# Reshaping a nanobody against ferredoxin-thioredoxin reductase

Target, the catalytic chain of Synechocystis ferredoxin-thioredoxin reductase: MTSSDTQNNKTLAAMKNFAEQYAKRTDTYFCSDLSVTAVVIEGLARHKEELGSPLCPCRHYEDKEAEVKNTFWNCPCVPMRERKECHCMLFLTPDNDFAGDAQDIPMETLEEVKASMA

Starting nanobody: QVQLQESGGGLVQPGGSLRLSCAASGFTFRYSIMSWVRQAPGEGREWVSSILMNGRLTYYADSVKGRFTIARDNVKNTLYLLMDSLKSDDTAVYYCARNRYGIDGPDSWGQGTQVTVSS

Here is the predicted structure of the unmutated complex.
């Protein structure tokens, strides 16, 4: 495993842990298909590595560095904190059509989805 | 294999309308952010519009706001771009694109469909 791969896995694990803890704290659930959850966590990890903050991966930004400084879309974004409104389908209220029953995702699932998207 | 096949382009007069379609296969469409990008002759690629997985949130370049509508059908695995009030500046090859980790990073796109707006 290269140094770059090792650092990426640490950031991915950190974003996984964040997502699991936040879902539990807010009584929200991951998508019924955990591959969606995995894609979003990968996106958060990539933004954390590239930008220093977990800027929402599900939006177009004219200037990502400015958005990181503004903080509004840094996960958990203002819409999520205020209204439980997650634009990535990462944190879903139980009545959401896409909500599953899980608040945990195996690290192996994250790694498998990342590999299948390469 | 990721496959994206655009259709619906053609020649239209200024002020006209077109509907572009993109048939998607080889990946889980409903879990992907999808985008339209375009490339005019002699220009770089220009992001046009993106739509989130659930179809409820849409984003547009300033140059097309109010004239273009992006939509998706997650049952048919199809992405659409409804283009109204077309202008000569909209002349380009339009590409359907899949974004893996964010709207600004497409990783797959199709062969494109030509849209030509001329009087």
């Amino acid at each position: 495993m290269t140094s770059s791969d090792t650092q990426n896995n640490k950031t991915l694990a950190a974003m996984k842990n964040f997502a699991e803890q936040y879902a539990k704290r807010t009584d929200t659930y991951f998508c019924s298909d955990l591959s969606v959850t995995a894609v979003v966590i990968e996106g958060l990890a990539r933004h954390k590595e590239e930008l220093g903050s977990p800027l929402c991966p599900c939006r177009h930004y004219e200037d990502k560095e400015a958005e990181v400084k503004n903080t509004f879309w840094n996960c958990p974004c203002v819409p999520m904190r205020e209204r439980k409104e997650c634009h990535c389908m990462l944190f879903l209220t139980p009545d959401n059509d896409f909500a599953g029953d899980a608040q945990d995702i195996p690290m192996e699932t994250l790694e498998e989805v990342k590999a299948s998207m390469a | 294999q990721v496959q994206l096949q655009e259709s619906g382009g053609g020649l239209v007069q200024p002020g006209g309308s077109l509907r572009l379609s993109c048939a998607a296969s080889g990946f889980t469409f409903r879990y992907s952010i999808m985008s339209w990008v375009r490339q005019a002759p002699g220009e770089g690629r220009e992001w046009v519009s993106s739509i989130l997985m659930n179809g409820r949130l849409t984003y547009y370049a300033d140059s097309v706001k109010g004239r273009f509508t992006i939509a998706r059908d997650n049952v048919k695995n199809t992405l659409y771009l409804l283009m109204d009030s077309l202008k000569s500046d909209d002349t380009a090859v339009y590409y359907c694109a899949r974004n893996r980790y964010g709207i600004d990073g497409p990783d797959s796109w199709g062969q494109g469909t030509q849209v030509t707006v001329s009087s």

Numbering runs sequentially along each chain. The structures and effects described here are predictions from a structural model, plausible but untested by experiment.

At the outset, the binder's CDR2 residues L52, L57 and Y59 rest on target loop residues C58, H87 and R59, respectively. In CDR3, Y101 lies against a target helix at E42, G43 and R46, while D104 pairs with target K64. Each mutant is built on the baseline, the best design so far.

Mutant 1. Judged against the baseline, L52→H + I103→E has a looser predicted hold. L52 and I103 both touch target C58 beforehand, but the mutant cannot be placed reliably. Polar replacements may suit this cysteine's surroundings poorly.

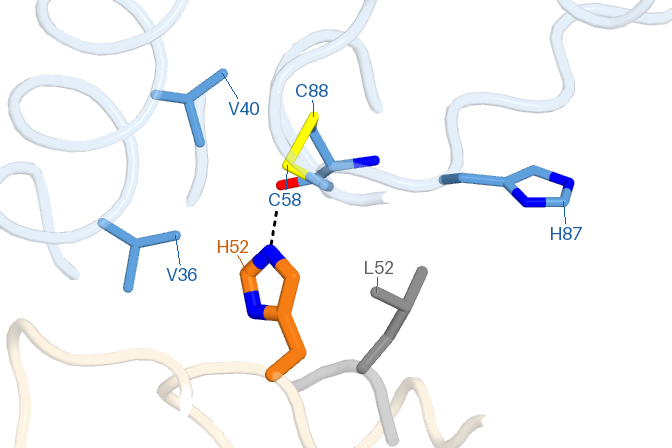
L52→H near target C58 and H87, with the old side chain gray, the new one orange and target residues blue. In every panel, a dashed line is a polar contact in that particular model; the text follows the consensus of the predictions, so the two can differ.

Mutant 2. F29→M + R100→L shifts predicted binding unfavorably. F29 in CDR1 has no steady target contact, whereas R100 touches target M117 and hydrogen-bonds to its backbone. Leucine's side chain cannot make that bond, but without a dependable pose the cause stays open.

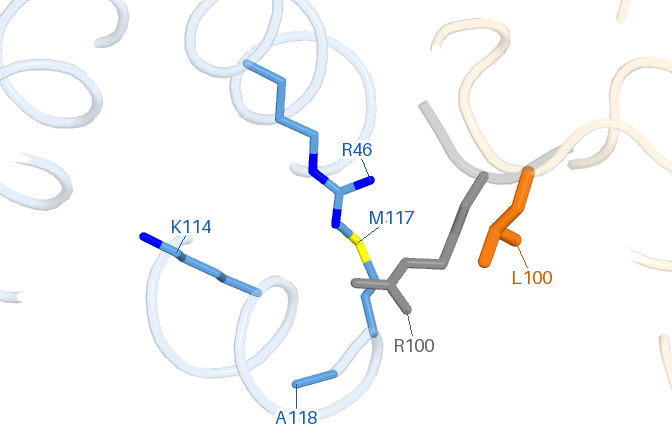
R100→L near target R46 and M117.

Mutant 3. R100→P + Y101→F versus the baseline is a predicted tie. Proline gives up target M117 but removes a positive charge beside target R46. As the pose shifts, F101 leaves target E42 and adds V39, P57 and M117, so gains may offset losses.

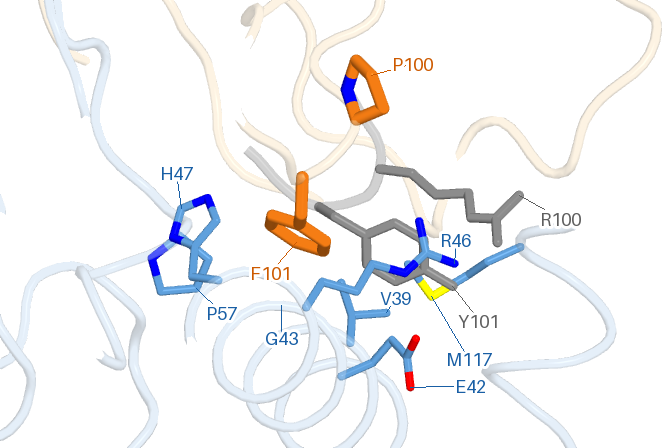
R100→P + Y101→F near target V39, R46 and M117.

Mutant 4. L52→A + Y101→F is predicted to underperform the baseline. F101 again spreads across the target helix, but A52 loses target C58 and only grazes H87. Shortening the leucine is a plausible cost, though it is not tested alone.

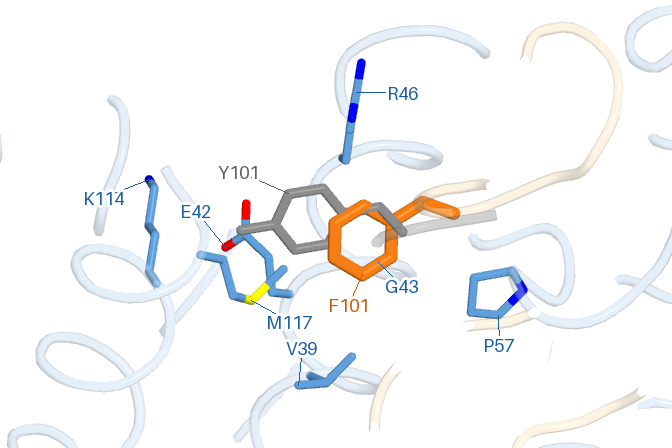
Y101→F near target V39, E42 and R46.

Mutant 5. With Y31→A + I103→D, predicted affinity probably stays level. In a shifted pose, CDR1's A31 meets target V36. D103 trades packing on target C58 and R59 for H60 and a salt bridge to K64, perhaps an even exchange.

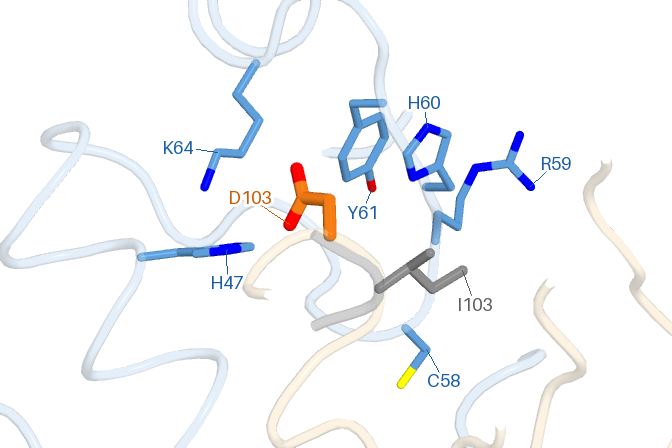
I103→D near target H60 and K64.

Mutant 6. L57→N + Y59→E has a firmer modelled hold than the baseline. Where binder Y59 simply leans on target R59, E59 forms a salt bridge with it and hydrogen-bonds to the target's H60 backbone. N57 keeps contact with target H87, and a shift brings Y101 onto target C58 and C88. Charge pairing may contribute, and both swaps carry forward.

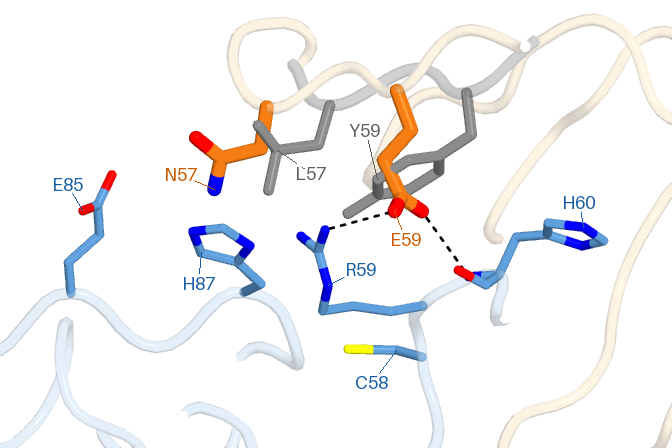
L57→N + Y59→E near target R59, H60 and H87.

Mutant 7. R100→I leaves predicted binding where it is. In this baseline R100 only brushes target M117, and I100 finds no steady partner as the pose moves. The arginine appears to contribute little here.

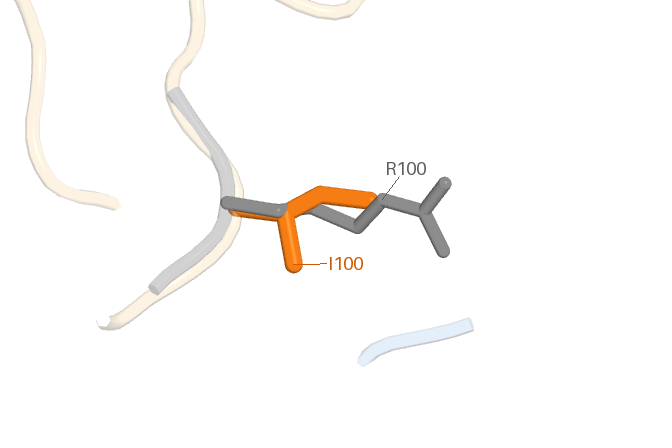
R100→I with the old binder laid onto the new pose and no target residue close enough to draw.

Mutant 8. G102→M + G105→D versus the baseline gives the mutant a large predicted advantage. G102's backbone hydrogen bond with target P57 gives way to methionine packing against target R46 and H47, while D105 has no steady contact. The pose shifts, bringing L52 to target C88 and N54 to target M89. Methionine may fill space that glycine leaves empty, although the swaps are not separated. Both carry forward.

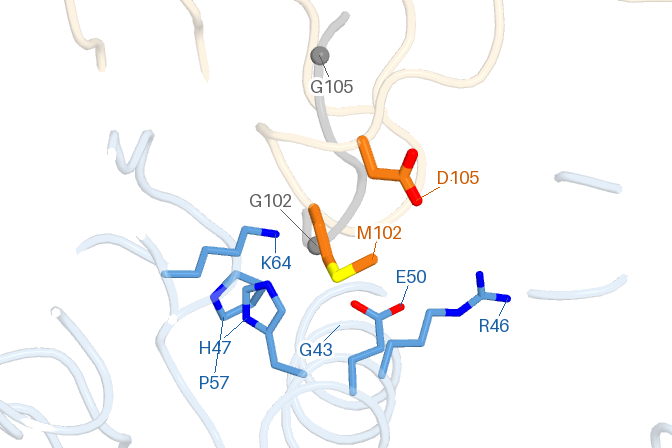
G102→M + G105→D near target R46, H47 and P57.

Mutant 9. With Y31→T + E59→Q, computed affinity probably holds steady. T31 makes only glancing contacts where Y31 rests on target S35 and M117. Q59 loses the salt bridge but hydrogen-bonds to the target backbone at both C58 and H60, which may compensate.

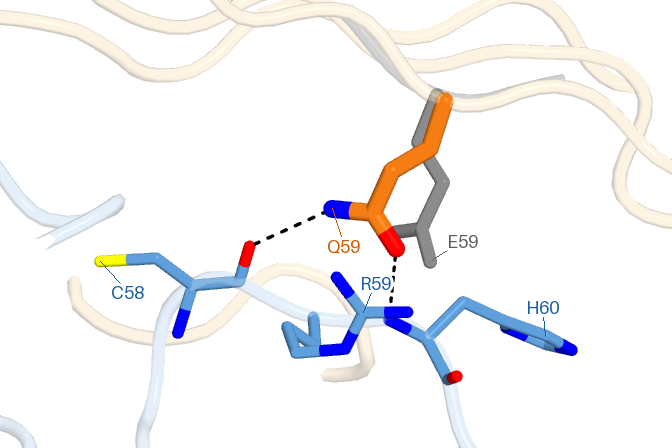
E59→Q near target C58, R59 and H60.

Mutant 10. Against the baseline, N57→F + Y101→F has a looser predicted grip. F101 keeps tyrosine's packing partners. F57 still touches target H87 but loses asparagine's hydrogen bond to its backbone, and neighboring CDR2 contacts disappear too, suggesting that the cost lies in that loop.

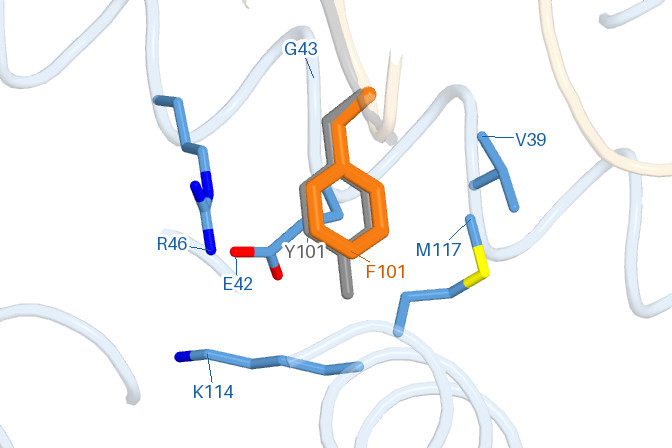
Y101→F near target V39, E42, R46 and M117.

Mutant 11. M53→F + Y101→D shifts predicted binding sharply for the worse. F53 in CDR2 extends from target V36 to V39 and V40. D101 gains a salt bridge to target R46, but loses V39 and M117 and sits near the negative E42. Lost aromatic packing and charge repulsion may outweigh the gains.

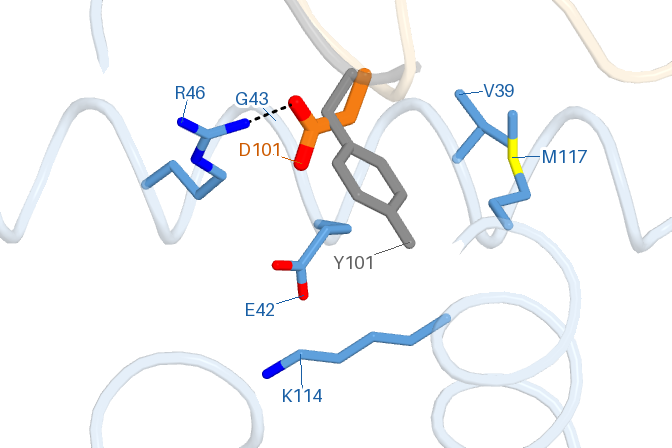
Y101→D near target E42 and R46.

Mutant 12. N57→L + M102→G versus the baseline leaves the predicted advantage with the baseline. L57 loses the hydrogen bond to target H87's backbone, and G102 surrenders methionine's packing on target R46 and H47. Either reversion could be responsible.

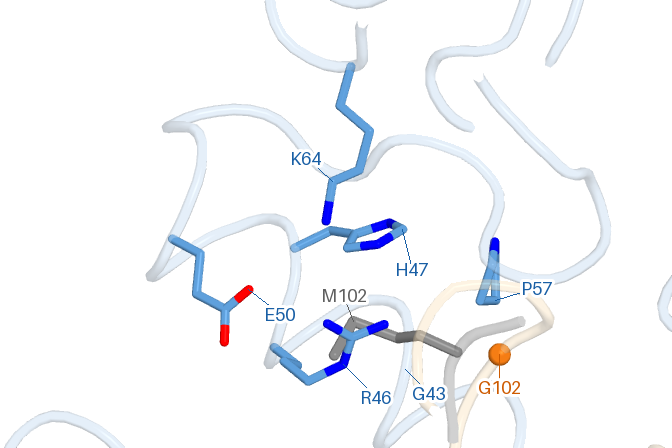
M102→G near target R46, H47 and P57.

Mutant 13. E59→Y + M102→G is predicted to match the baseline. The salt bridge to target R59 and the methionine packing both go, while Y59 bonds to target H87's backbone, M53 reaches target V39 and N57 reaches target M89. These contacts do not fully explain the tie, which suggests that methionine's value depends on context.

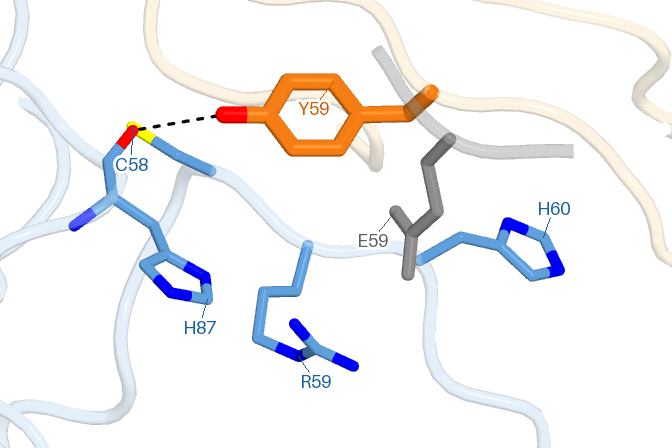
E59→Y near target R59, H60 and H87.

Mutant 14. With N54→L, predicted affinity probably rises far above the baseline's. This CDR2 position already touches target M89 and F98, and leucine adds V36. All three are hydrophobic, so a nonpolar side chain plausibly suits them better than an amide, which pays a penalty for leaving water. This lone swap earns the credit and carries forward.

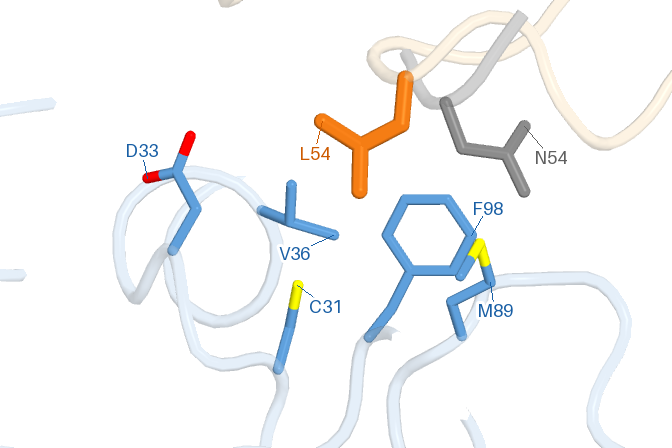
N54→L near target V36, M89 and F98.

Mutant 15. N57→Q + D104→L has a looser computed hold than the baseline. Q57 adds hydrogen bonds to target H87. L104 gains a backbone bond to target P57, but loses aspartate's bonds to target H60 and Y61 and its contact with K64. That polar patch may prefer a carboxylate.

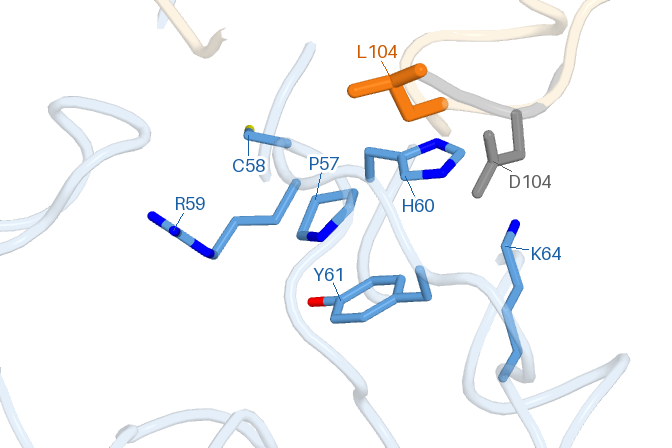
D104→L near target H60, Y61 and K64.

Mutant 16. N57→L + M102→G, placed in the baseline that now carries L54, shifts predicted binding very unfavorably. L57 keeps target H87 but loses M89, while G102 leaves target R46 and H47 and scarcely reaches P57. Thinner packing in both loops is a likely cause.

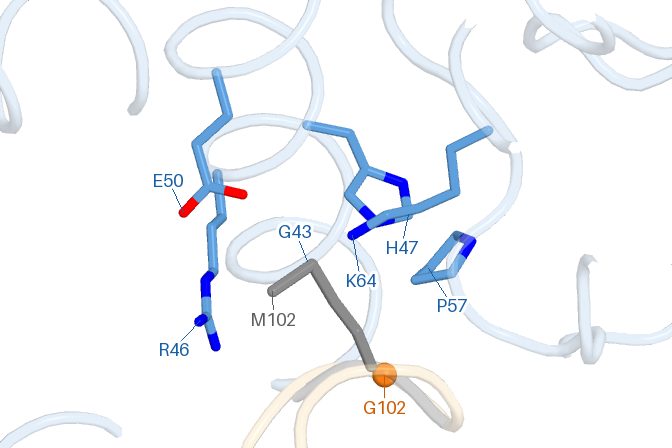
M102→G near target R46, H47 and P57.

Mutant 17. T28→N + M102→F versus the baseline favors the baseline in predicted binding. Binder position 28, in CDR1, only skims target S116 either way, and F102 keeps methionine's partners. The swapped residues' contacts do not explain the drop, though a rigid ring may fit less well than a flexible chain.

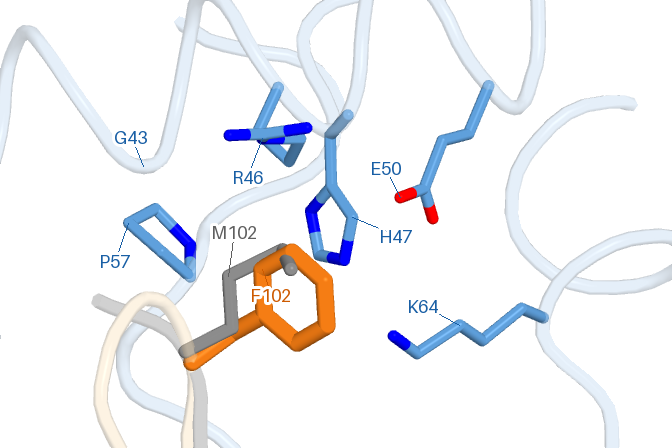
M102→F near target R46, H47 and P57.

Mutant 18. Y31→N + I103→Y is predicted to underperform the baseline. N31 touches target V39 and hydrogen-bonds to S116, but lacks tyrosine's reach across S35, V113 and M117. Y103 loses target C58 and the backbone bond to P57. Either loss could matter.

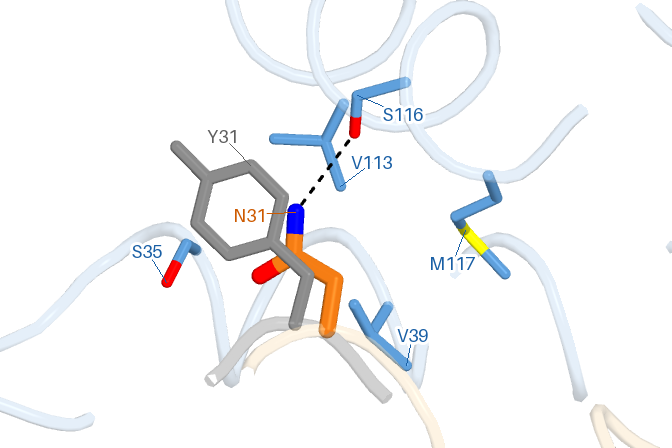
Y31→N near target S35, V39 and S116.

The best design is mutant 14, which combines N54→L + L57→N + Y59→E + G102→M + G105→D and is predicted to bind far better than the starting nanobody.

Final sequence: QVQLQESGGGLVQPGGSLRLSCAASGFTFRYSIMSWVRQAPGEGREWVSSILMLGRNTEYADSVKGRFTIARDNVKNTLYLLMDSLKSDDTAVYYCARNRYMIDDPDSWGQGTQVTVSS

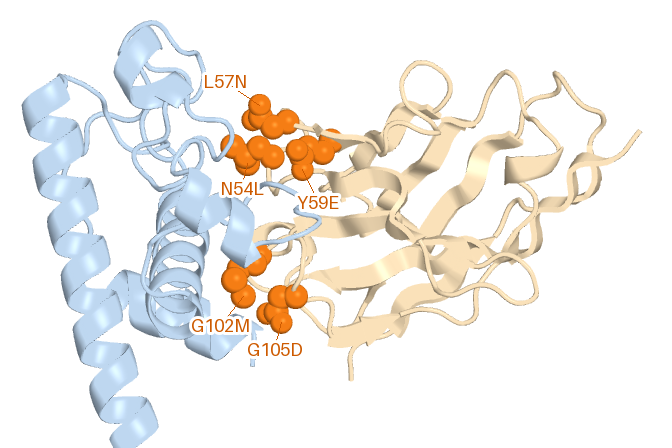
The final complex, with the target pale blue, the binder pale orange and the side chains that differ from the start as orange spheres.

The predictions favor a binder whose interface rests mainly on CDR2 and CDR3. The clearest preference is for leucine at binder position 54, against hydrophobic target V36, M89 and F98. The other preferences come from paired swaps and are less certain. In CDR2, they favor L52 on target C58, a small amide at 57 beside target H87, and glutamate or glutamine at 59 to bond with the target backbone. In CDR3, they favor an aromatic residue at 101, flexible methionine at 102 against target R46 and H47, and aspartate at 104 near target H60 and K64.

Binder position 100 appears more tolerant, and D105 has no demonstrated role. The predictions argue against alanine or histidine at 52, larger or nonpolar replacements for N57, aspartate at 101 beside target E42, aromatic rings at 102 or 103, and leucine at 104.